# A minibinder on the helical face of YdfH

The binder covered a largely helical surface of YdfH, a putative HTH-type transcriptional regulator from Bacillota. Phenylalanine, methionine and valine side chains formed a nonpolar strip there, bordered by acidic and basic residues and ending at a short loop. All structures and binding effects described here were computed; none was measured.

Target sequence: MILETGKKLTSKRLYQILKEEIIKLHLRPGLSISEKGISEKFDVSRTPVREAFLLLSQEGLLDVYPQKGTFVSLIDLDAVEEARFLREHVERAVVKLACNEFPEEKMFFLEMNLKVEKMCMDKNDYTGFFQADEEFHRTIFEGCNKKRTWDTICQVEADFQRIRVLSLSLKLKIDNVYSQHLVITDAIRDKKPDIADKAMREHLTMVNFDSVKLKEKYQEYFK

Starting binder sequence: MSSKASAFLLRLYRRLLNRYRELPSMSKEEAKEMASDARKEFDEEIKALENDDDVELTEEDLEEMKEMVKRALEFFQAILDEKE

Co-folded model of the target and the binder:
């Protein structure tokens, strides 16, 4: 919980906090939540909570059932596949651009990112690994002047992000993700666009396999 | 690396990235202050880590962390120079 000294917690800020908690699975799929409970937890009136719940519901992250309550939405595998498709094709194009010209400082941050990933793996810090994973992909887009494209992807990939967090928290394919990031980074450094393209394709295809295993293990999290 | 060292590197990495991303959008005066504060914070944190007998760091690990900070601060300076 983030405390803002001297400020009321706005509905926009509360929405952002709750969305992050949903994506990181701190508010797990299927969890019952209430305006009262959140109002008490954050020490705010119910009005900003109601407004935040409306925004989350409009995005499909909360399901409101009359006379049953409000629930964190289950993960929708169709939405996951659409986000995966979007990310695969856009990121394959972007990583090939990175092989033409990529700023030295961005390459440095990719290399630093790999060291952070390795440490997070070794320390079972899955939240840290997820954050480094997000920064890895974002850095590639930024180095290619595609920040707006990255921002657009982020607006439609919440279920894809939840799948990645769940997979990482259970150590499914975490070594593969790290190894694939190594290959991609090396391909960018060595200016090998065909290798980078193939590695990114394989990297983003792996999510489909993880989704089947995760649904078998956590049936209650999925639609 | 020890758990203190990995926590330090994660925190350092995220702070360097966030500051690098924010520098272009700041006024020149704001950027100078931010870069100066970052340099001091990183120098102090590295010195504290060097002197922490409870942290199991190799000399190689420590030199790598110092090089990362040095290179990141060079990139900060390049951004500051462009604001002129």
């Amino acid at each position: 919980m983030i405390l803002e000294t001297g400020k009321k917690l706005t509905s926009k800020r509360l929405y952002q906090i709750l969305k992050e908690e949903i994506i990181k699975l701190h508010l797990r799929p299927g969890l019952s939540i209430s305006e009262k409970g959140i109002s008490e937890k954050f020490d705010v009136s119910r009005t900003p909570v109601r407004e935040a719940f409306l925004l989350l519901s409009q995005e499909g992250l909360l399901d409101v059932y009359p006379q049953k309550g409000t629930f964190v939405s289950l993960i929708d595998l169709d939405a996951v596949e659409e986000a995966r498709f979007l990310r695969e094709h856009v990121e394959r194009a972007v990583v090939k651009l990175a092989c033409n010209e990529f700023p030295e400082e961005k390459m440095f941050f990719l290399e630093m990112n790999l060291k952070v990933e390795k440490m997070c793996m070794d320390k079972n810090d899955y939240t840290g690994f997820f954050q480094a994973d997000e920064e890895f992909h974002r850095t590639i887009f930024e180095g290619c002047n595609k920040k707006r494209t990255w921002d657009t992807i982020c607006q439609v990939e919440a279920d894809f992000q939840r799948i990645r967090v769940l997979s990482l928290s259970l150590k499914l394919k975490i070594d593969n993700v790290y190894s694939q990031h190594l290959v991609i980074t090396d391909a960018i450094r060595d200016k090998k666009p065909d290798i980078a393209d193939k590695a990114m394709r394989e990297h983003l295809t792996m999510v489909n396999f993880d989704s089947v295993k995760l649904k078998e293990k956590y049936q209650e999290y999925f639609k | 690396m020890s758990s203190k060292a990995s926590a330090f590197l994660l925190r350092l990495y995220r702070r360097l990235l966030n500051r690098y991303r924010e520098l272009p959008s700041m006024s020149k005066e704001e950027a100078k202050e931010m870069a100066s504060d970052a340099r001091k914070e990183f120098d102090e944190e590295i010195k504290a880590l060097e002197n922490d007998d409870d942290v199991e760091l190799t000399e190689e690990d420590l030199e790598e962390m110092k090089e990362m900070v040095k290179r990141a601060l060079e990139f900060f300076q390049a951004i500051l120079d462009e604001k002129e």

The 84-residue minibinder met this surface mainly through helices 1 and 3. Below, residues numbered up to 84 belong to the binder, and those above 100 to the target. Each mutant was compared with the template, the best design up to that point.

## L10M

L10, in helix 1, lay against V116, C120 and G128. Predicted binding after L10M was about the same. Methionine reached the same residues, suggesting that a flexible nonpolar chain of similar size could stand in for leucine. The template kept L10.

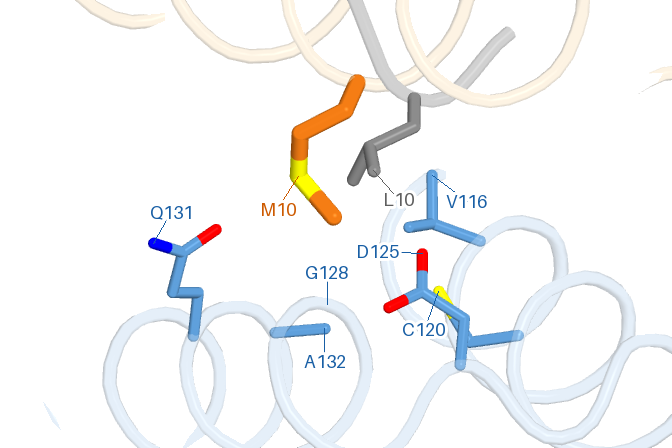
L10M near V116, C120 and G128, with the old side chain gray, the new one orange and target residues blue. In every panel, a dashed line is a polar contact in that particular model; the text counts only contacts that most of the models share.

## R21H

R21, further along helix 1, formed salt bridges with E135 and E142 and rested against the like-charged R138. R21H tended to worsen predicted binding and was dropped. Histidine held no steady contact, although R71 gained a salt bridge with E111. Shorter and mostly uncharged, histidine was probably unable to span the glutamates.

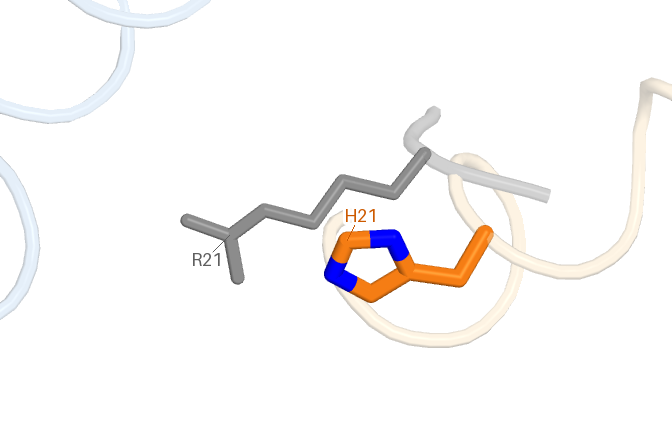
R21H, with the old binder laid onto the new pose and no target residue close enough to draw.

## M1F/Y20V

The terminal M1 touched M119 and hydrogen-bonded to K123 through its backbone; Y20, in helix 1, hydrogen-bonded to E105 and lay against E105 and F109. The pair of substitutions reduced predicted affinity and was discarded. No reliable binding geometry emerged. Valine may have been too small to cover F109, but its effect could not be separated from that of M1F.

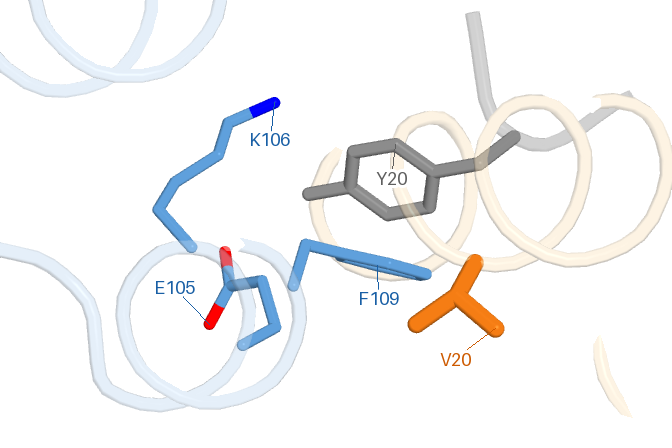
Y20V beside E105, K106 and F109.

## Y20F

This mutation removed only the hydroxyl of Y20, its hydrogen-bonding link to E105. The computed verdict was favorable, and the mutant became the template. The binder shifted, setting F20 against F108 and F109. L10 gained M119 and K123, while Y13 exchanged its contacts with N113 and V116 for K115. A nonpolar ring apparently suited the target's phenylalanines, although the repositioning may also have contributed.

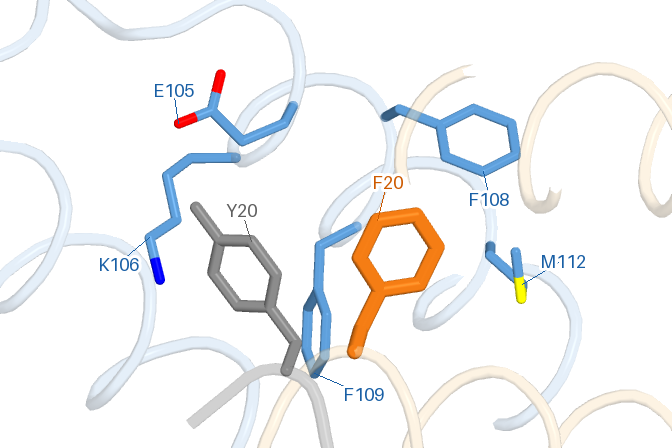
Y20F among E105, F108, F109 and M112.

## R21K

In this template, R21 paired with E135 and E142, hydrogen-bonded to T139 and sat near K106 and R138. R21K seemed to hurt predicted binding, so arginine stayed. The binder adopted a different pose, in which lysine had no stable partner. Positive charge alone appeared insufficient; arginine's longer reach and broad guanidinium group probably let it engage several acceptors at once.

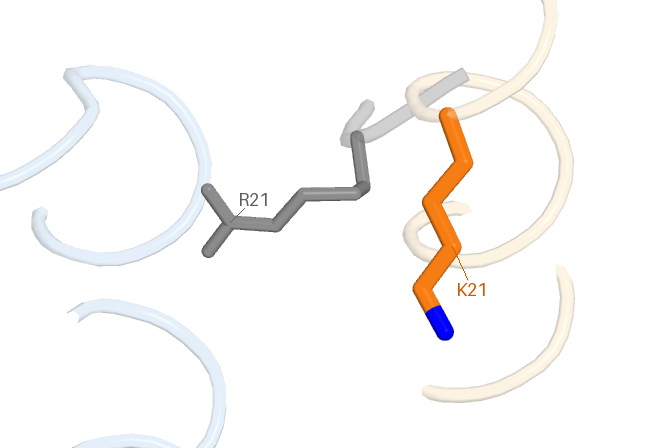
R21K, with the old binder laid onto the new pose and no target residue within drawing range.

## L16S/L17M/R21Q

In helix 1, L16 touched M112, L17 lay on F109, M112 and N113, and R21 bridged the glutamates. Predicted binding after the triple mutation was far weaker, and it was rejected. The model could not place the binder with confidence. Neutral glutamine cannot form salt bridges and serine offers little nonpolar surface, so several losses may have combined.

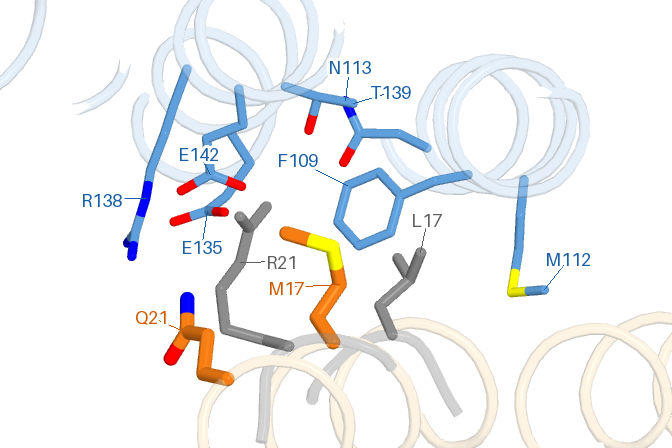
R21Q and L17M laid onto the earlier pose, near F109, M112, E135 and E142.

## L17Y

Here L17 alone was changed, at its contact with F109, M112 and N113. L17Y worsened predicted binding greatly and was not retained. No dependable pose was found. The large, rigid phenol ring plausibly overfilled a space that accommodated leucine.

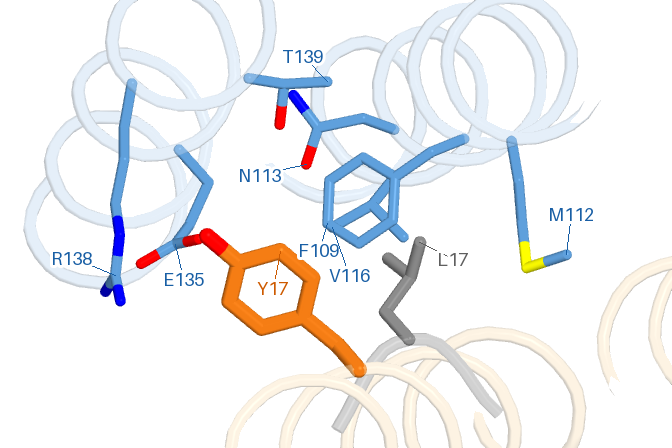
L17Y laid onto the earlier pose, near F109, M112, N113 and E135.

## E64D

E64, in helix 3, leaned on K115 and formed a salt bridge with it. The E64D substitution enhanced predicted affinity and was carried forward. Aspartate kept the salt bridge without the packing, and the binder shifted again. S3 met K123 and S6 met M119 and C120, while L10 left M119 and K123 and Y13 left K115. The shorter acid may have allowed a better seating of helix 1.

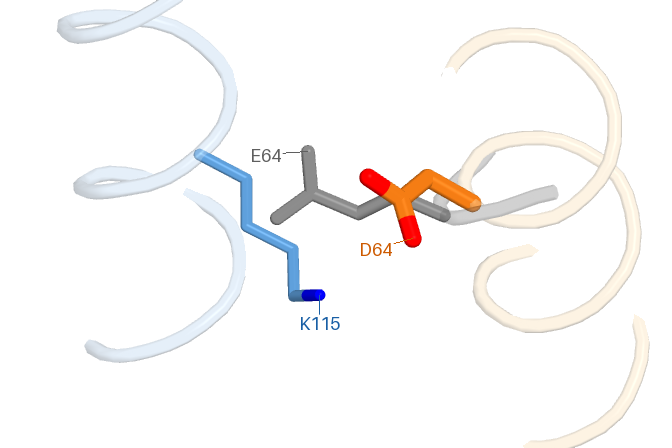
E64D opposite K115, with the old binder laid onto the new pose.

## L17M/L57M

L17 now touched F109 and E135, while the loop residue L57 only grazed M119. The prediction for L17M/L57M was unfavorable, and the template stood. M17 retained only F109, M57 had no steady partner, and R21 stopped packing against E142. Leucine's branched shape may have fitted position 17 better, though neither mutation was tested alone.

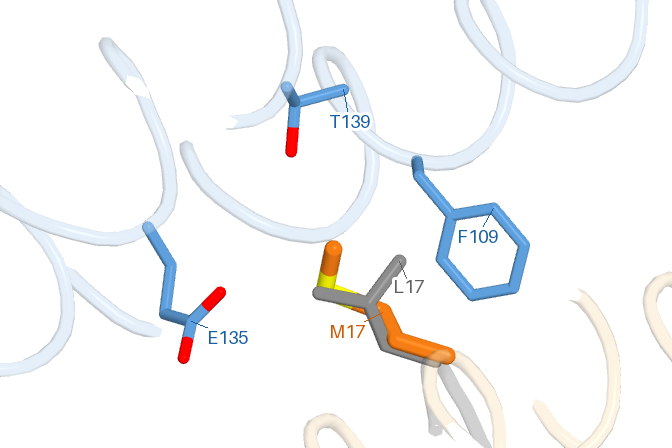
L17M beside F109, E135 and T139.

## L10R/F75I

L10 contacted V116, G128 and Q131; F75, in helix 3, covered E104, E105 and F108. Together these mutations seemed to hurt predicted binding severely, and both were abandoned. R10 gained a salt bridge with D125 and a hydrogen bond to Q131 but left V116, and I75 lost E104. The Y13 hydrogen bond to the F109 backbone and the R14 salt bridge with E135 also disappeared. The new polar contacts apparently could not repay these losses.

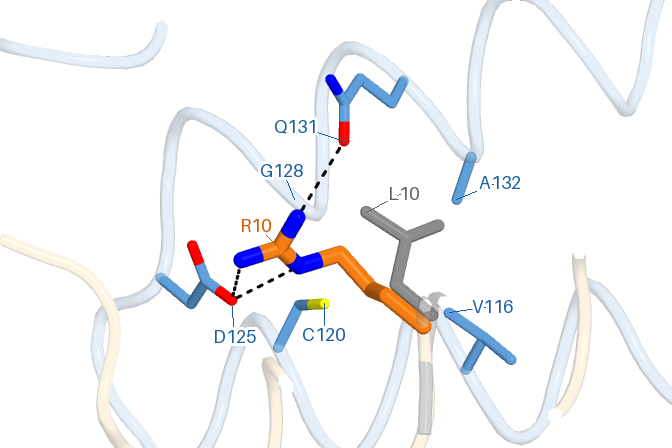
L10R among V116, C120, D125, G128 and Q131.

## R71M

R71, in helix 3, lay against F108. Predicted binding after R71M was much weaker, with no trustworthy pose, and arginine was kept. A guanidinium group can stack on an aromatic ring, which might have mattered here, but this modest contact did not explain so large a loss.

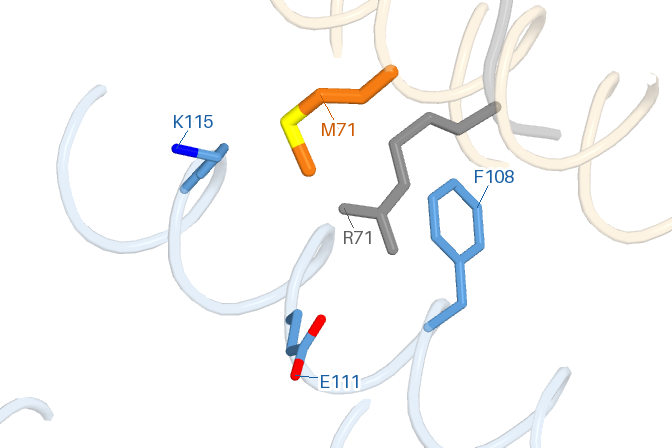
R71M near F108, E111 and K115.

## S3T/A7Q

S3, in the N-terminal loop, touched K123, and A7, in helix 1, just reached D125. S3T/A7Q tended to improve predicted binding and entered the template. Both new residues packed against D125, Q7 also hydrogen-bonded to it, and R21 no longer sat near the like-charged K106. Neutral polar side chains seemed well suited to this loop aspartate, although the credit could not be divided.

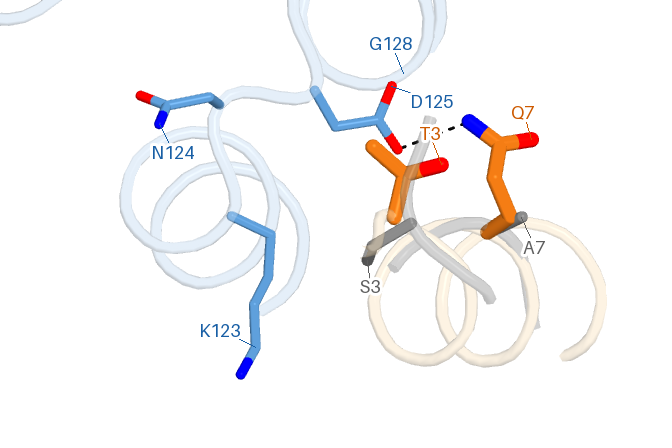
S3T and A7Q beside K123, N124, D125 and G128.

## A5V/D61E/R71E

A5, in helix 1, brushed M119 and K123; in helix 3, D61 touched M119 and R71 touched F108. The substitutions sharply reduced predicted affinity and were set aside. V5 remained marginal, E61 gained a salt bridge with K123, and E71 gained one with K115 while still touching F108. However, D64 lost K115 and Y13 lost its hydrogen bond to the F109 backbone. E71 may have competed with D64, and the result was also consistent with a need for arginine at 71.

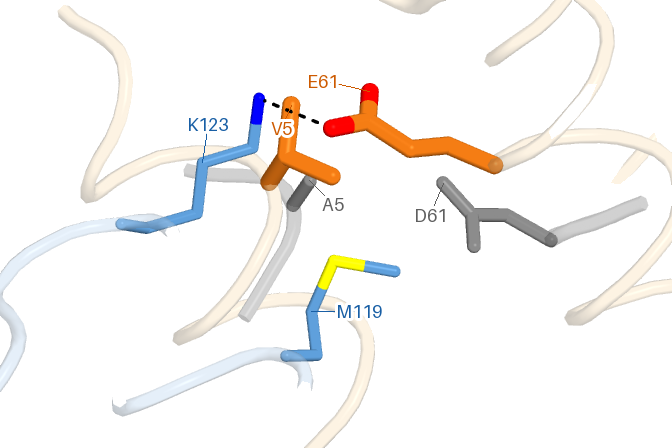
D61E and A5V near M119 and K123.

## S2W/L10V/F20I

S2 scarcely touched K123, L10 sat among V116, G128, Q131 and A132, and F20 covered E105 and F109. The computed assessment was strongly unfavorable, and the template was unchanged. The binder's placement became uncertain. Smaller, β-branched residues at 10 and 20 could have weakened both packing and the helix, though the added tryptophan could not be excluded as a cause.

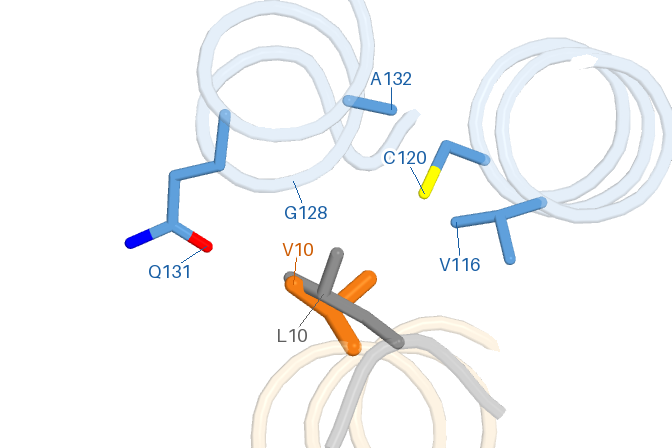
L10V among V116, C120, G128, Q131 and A132.

## S2N

S2 lay in the N-terminal loop, at the fringe of K123. S2N seemed not to matter for predicted binding and was not adopted. Asparagine made the same glancing contact, as might be expected of a small polar exchange at the rim.

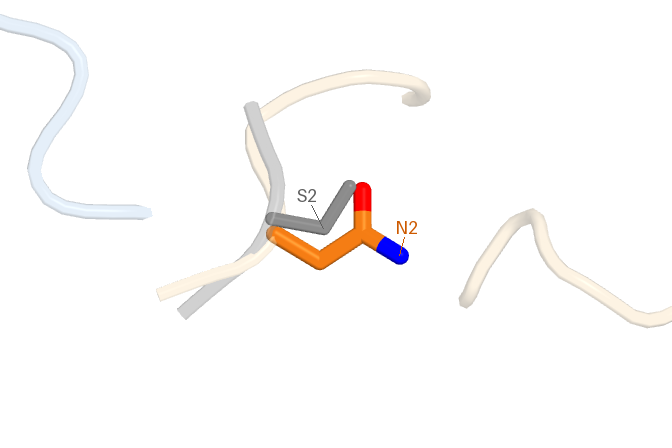
S2N, with no target residue near enough to be drawn.

## Y13S/M68W

Y13, central in helix 1, contacted F109, M112, N113, V116 and E135 and hydrogen-bonded to N113 and the F109 backbone. M68, in helix 3, rested on M112. Predicted binding after Y13S/M68W was far weaker, and the mutant was discarded. No convincing complex formed. Serine probably left a cavity, while tryptophan may have crowded M112; either could have sufficed.

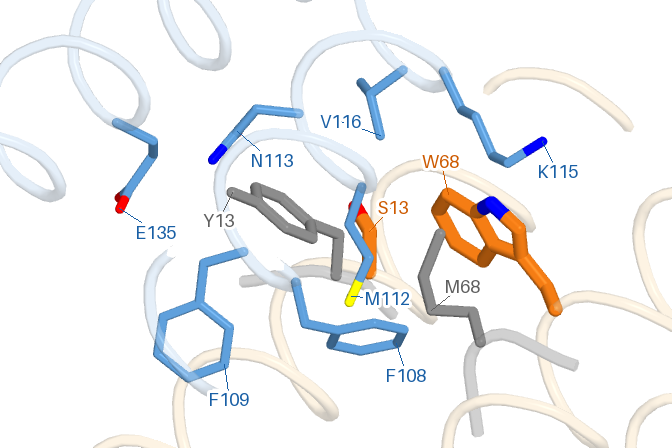
Y13S and M68W around F109, M112, N113 and V116.

## L9F/L57V/M68L

L9, in helix 1, touched V116 and M119, L57 skimmed M119, and M68 lay on M112. This combination tended to improve predicted binding and became the template. F9 added M112 and K115 to the leucine's contacts, L68 added F108, and A72 moved from F108 to F109. V57 made no lasting contact. Fuller coverage of the nonpolar strip was the likely reason, though no single mutation was isolated.

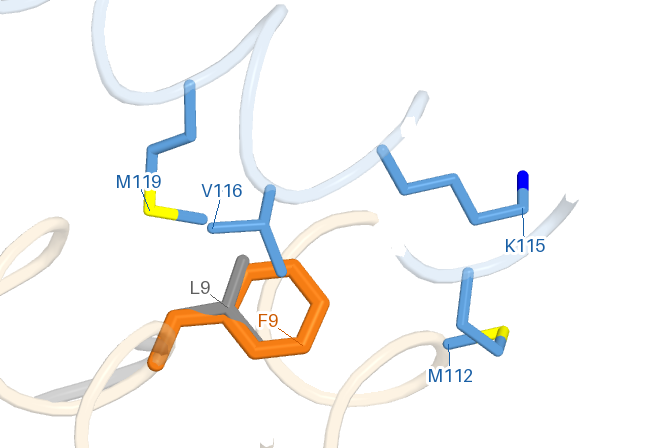
L9F against M112, K115, V116 and M119.

## L10I/E56D/F75Y

L10 lay against V116, G128, Q131 and A132, the loop residue E56 held K123 through a salt bridge and a backbone hydrogen bond, and F75 covered E104, E105 and F108. These substitutions reduced predicted affinity and were not kept. I10 touched only V116 and M119, D56 lost K123, and Y75 preserved the phenylalanine's contacts. T3 also left D125, and S6 left C120. Altered branching at 10 and shorter reach at 56 may have loosened this end of the interface.

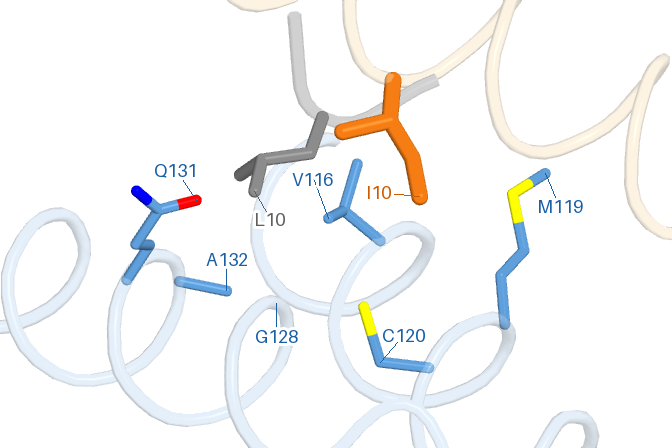
L10I near V116, M119, G128, Q131 and A132.

## The resulting design

The best design carried S3T/A7Q/L9F/Y20F/L57V/E64D/M68L. It was predicted to bind far better than the starting binder, with a confidently modelled interface.

Final binder sequence: MSTKASQFFLRLYRRLLNRFRELPSMSKEEAKEMASDARKEFDEEIKALENDDDVEVTEEDLEDMKELVKRALEFFQAILDEKE

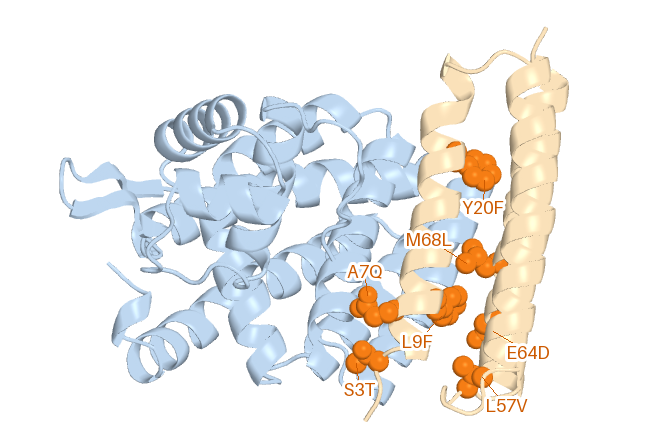
The final complex, with the target pale blue, the binder pale orange and side chains differing from the start as orange spheres.

## What the predictions favored

The predictions favored close nonpolar coverage of the target's F108, F109, M112, V116 and M119. Helix 1 supplied F9, L10, L17 and F20, together with Y13, which both packed and hydrogen-bonded; helix 3 added L68 and F75. Position 10 accepted leucine or methionine, position 17 did best with leucine, and position 20 preferred phenylalanine to tyrosine.

Around that strip, the favored residues were arginine at 21 for E135 and E142, arginine at 71 against F108, and aspartate at 64 for K115. The best design also paired R14 with E135 and E56 with K123, and placed neutral polar T3 and Q7 at D125.

The predictions argued against replacing either R21 or R71, even with lysine at 21, and against tyrosine at 17. Small or β-branched replacements at 10, 13, 20 and 75 appeared only in poorer mutants, though always alongside other mutations. New salt bridges gave no predicted advantage when they came at the expense of established packing and hydrogen bonds.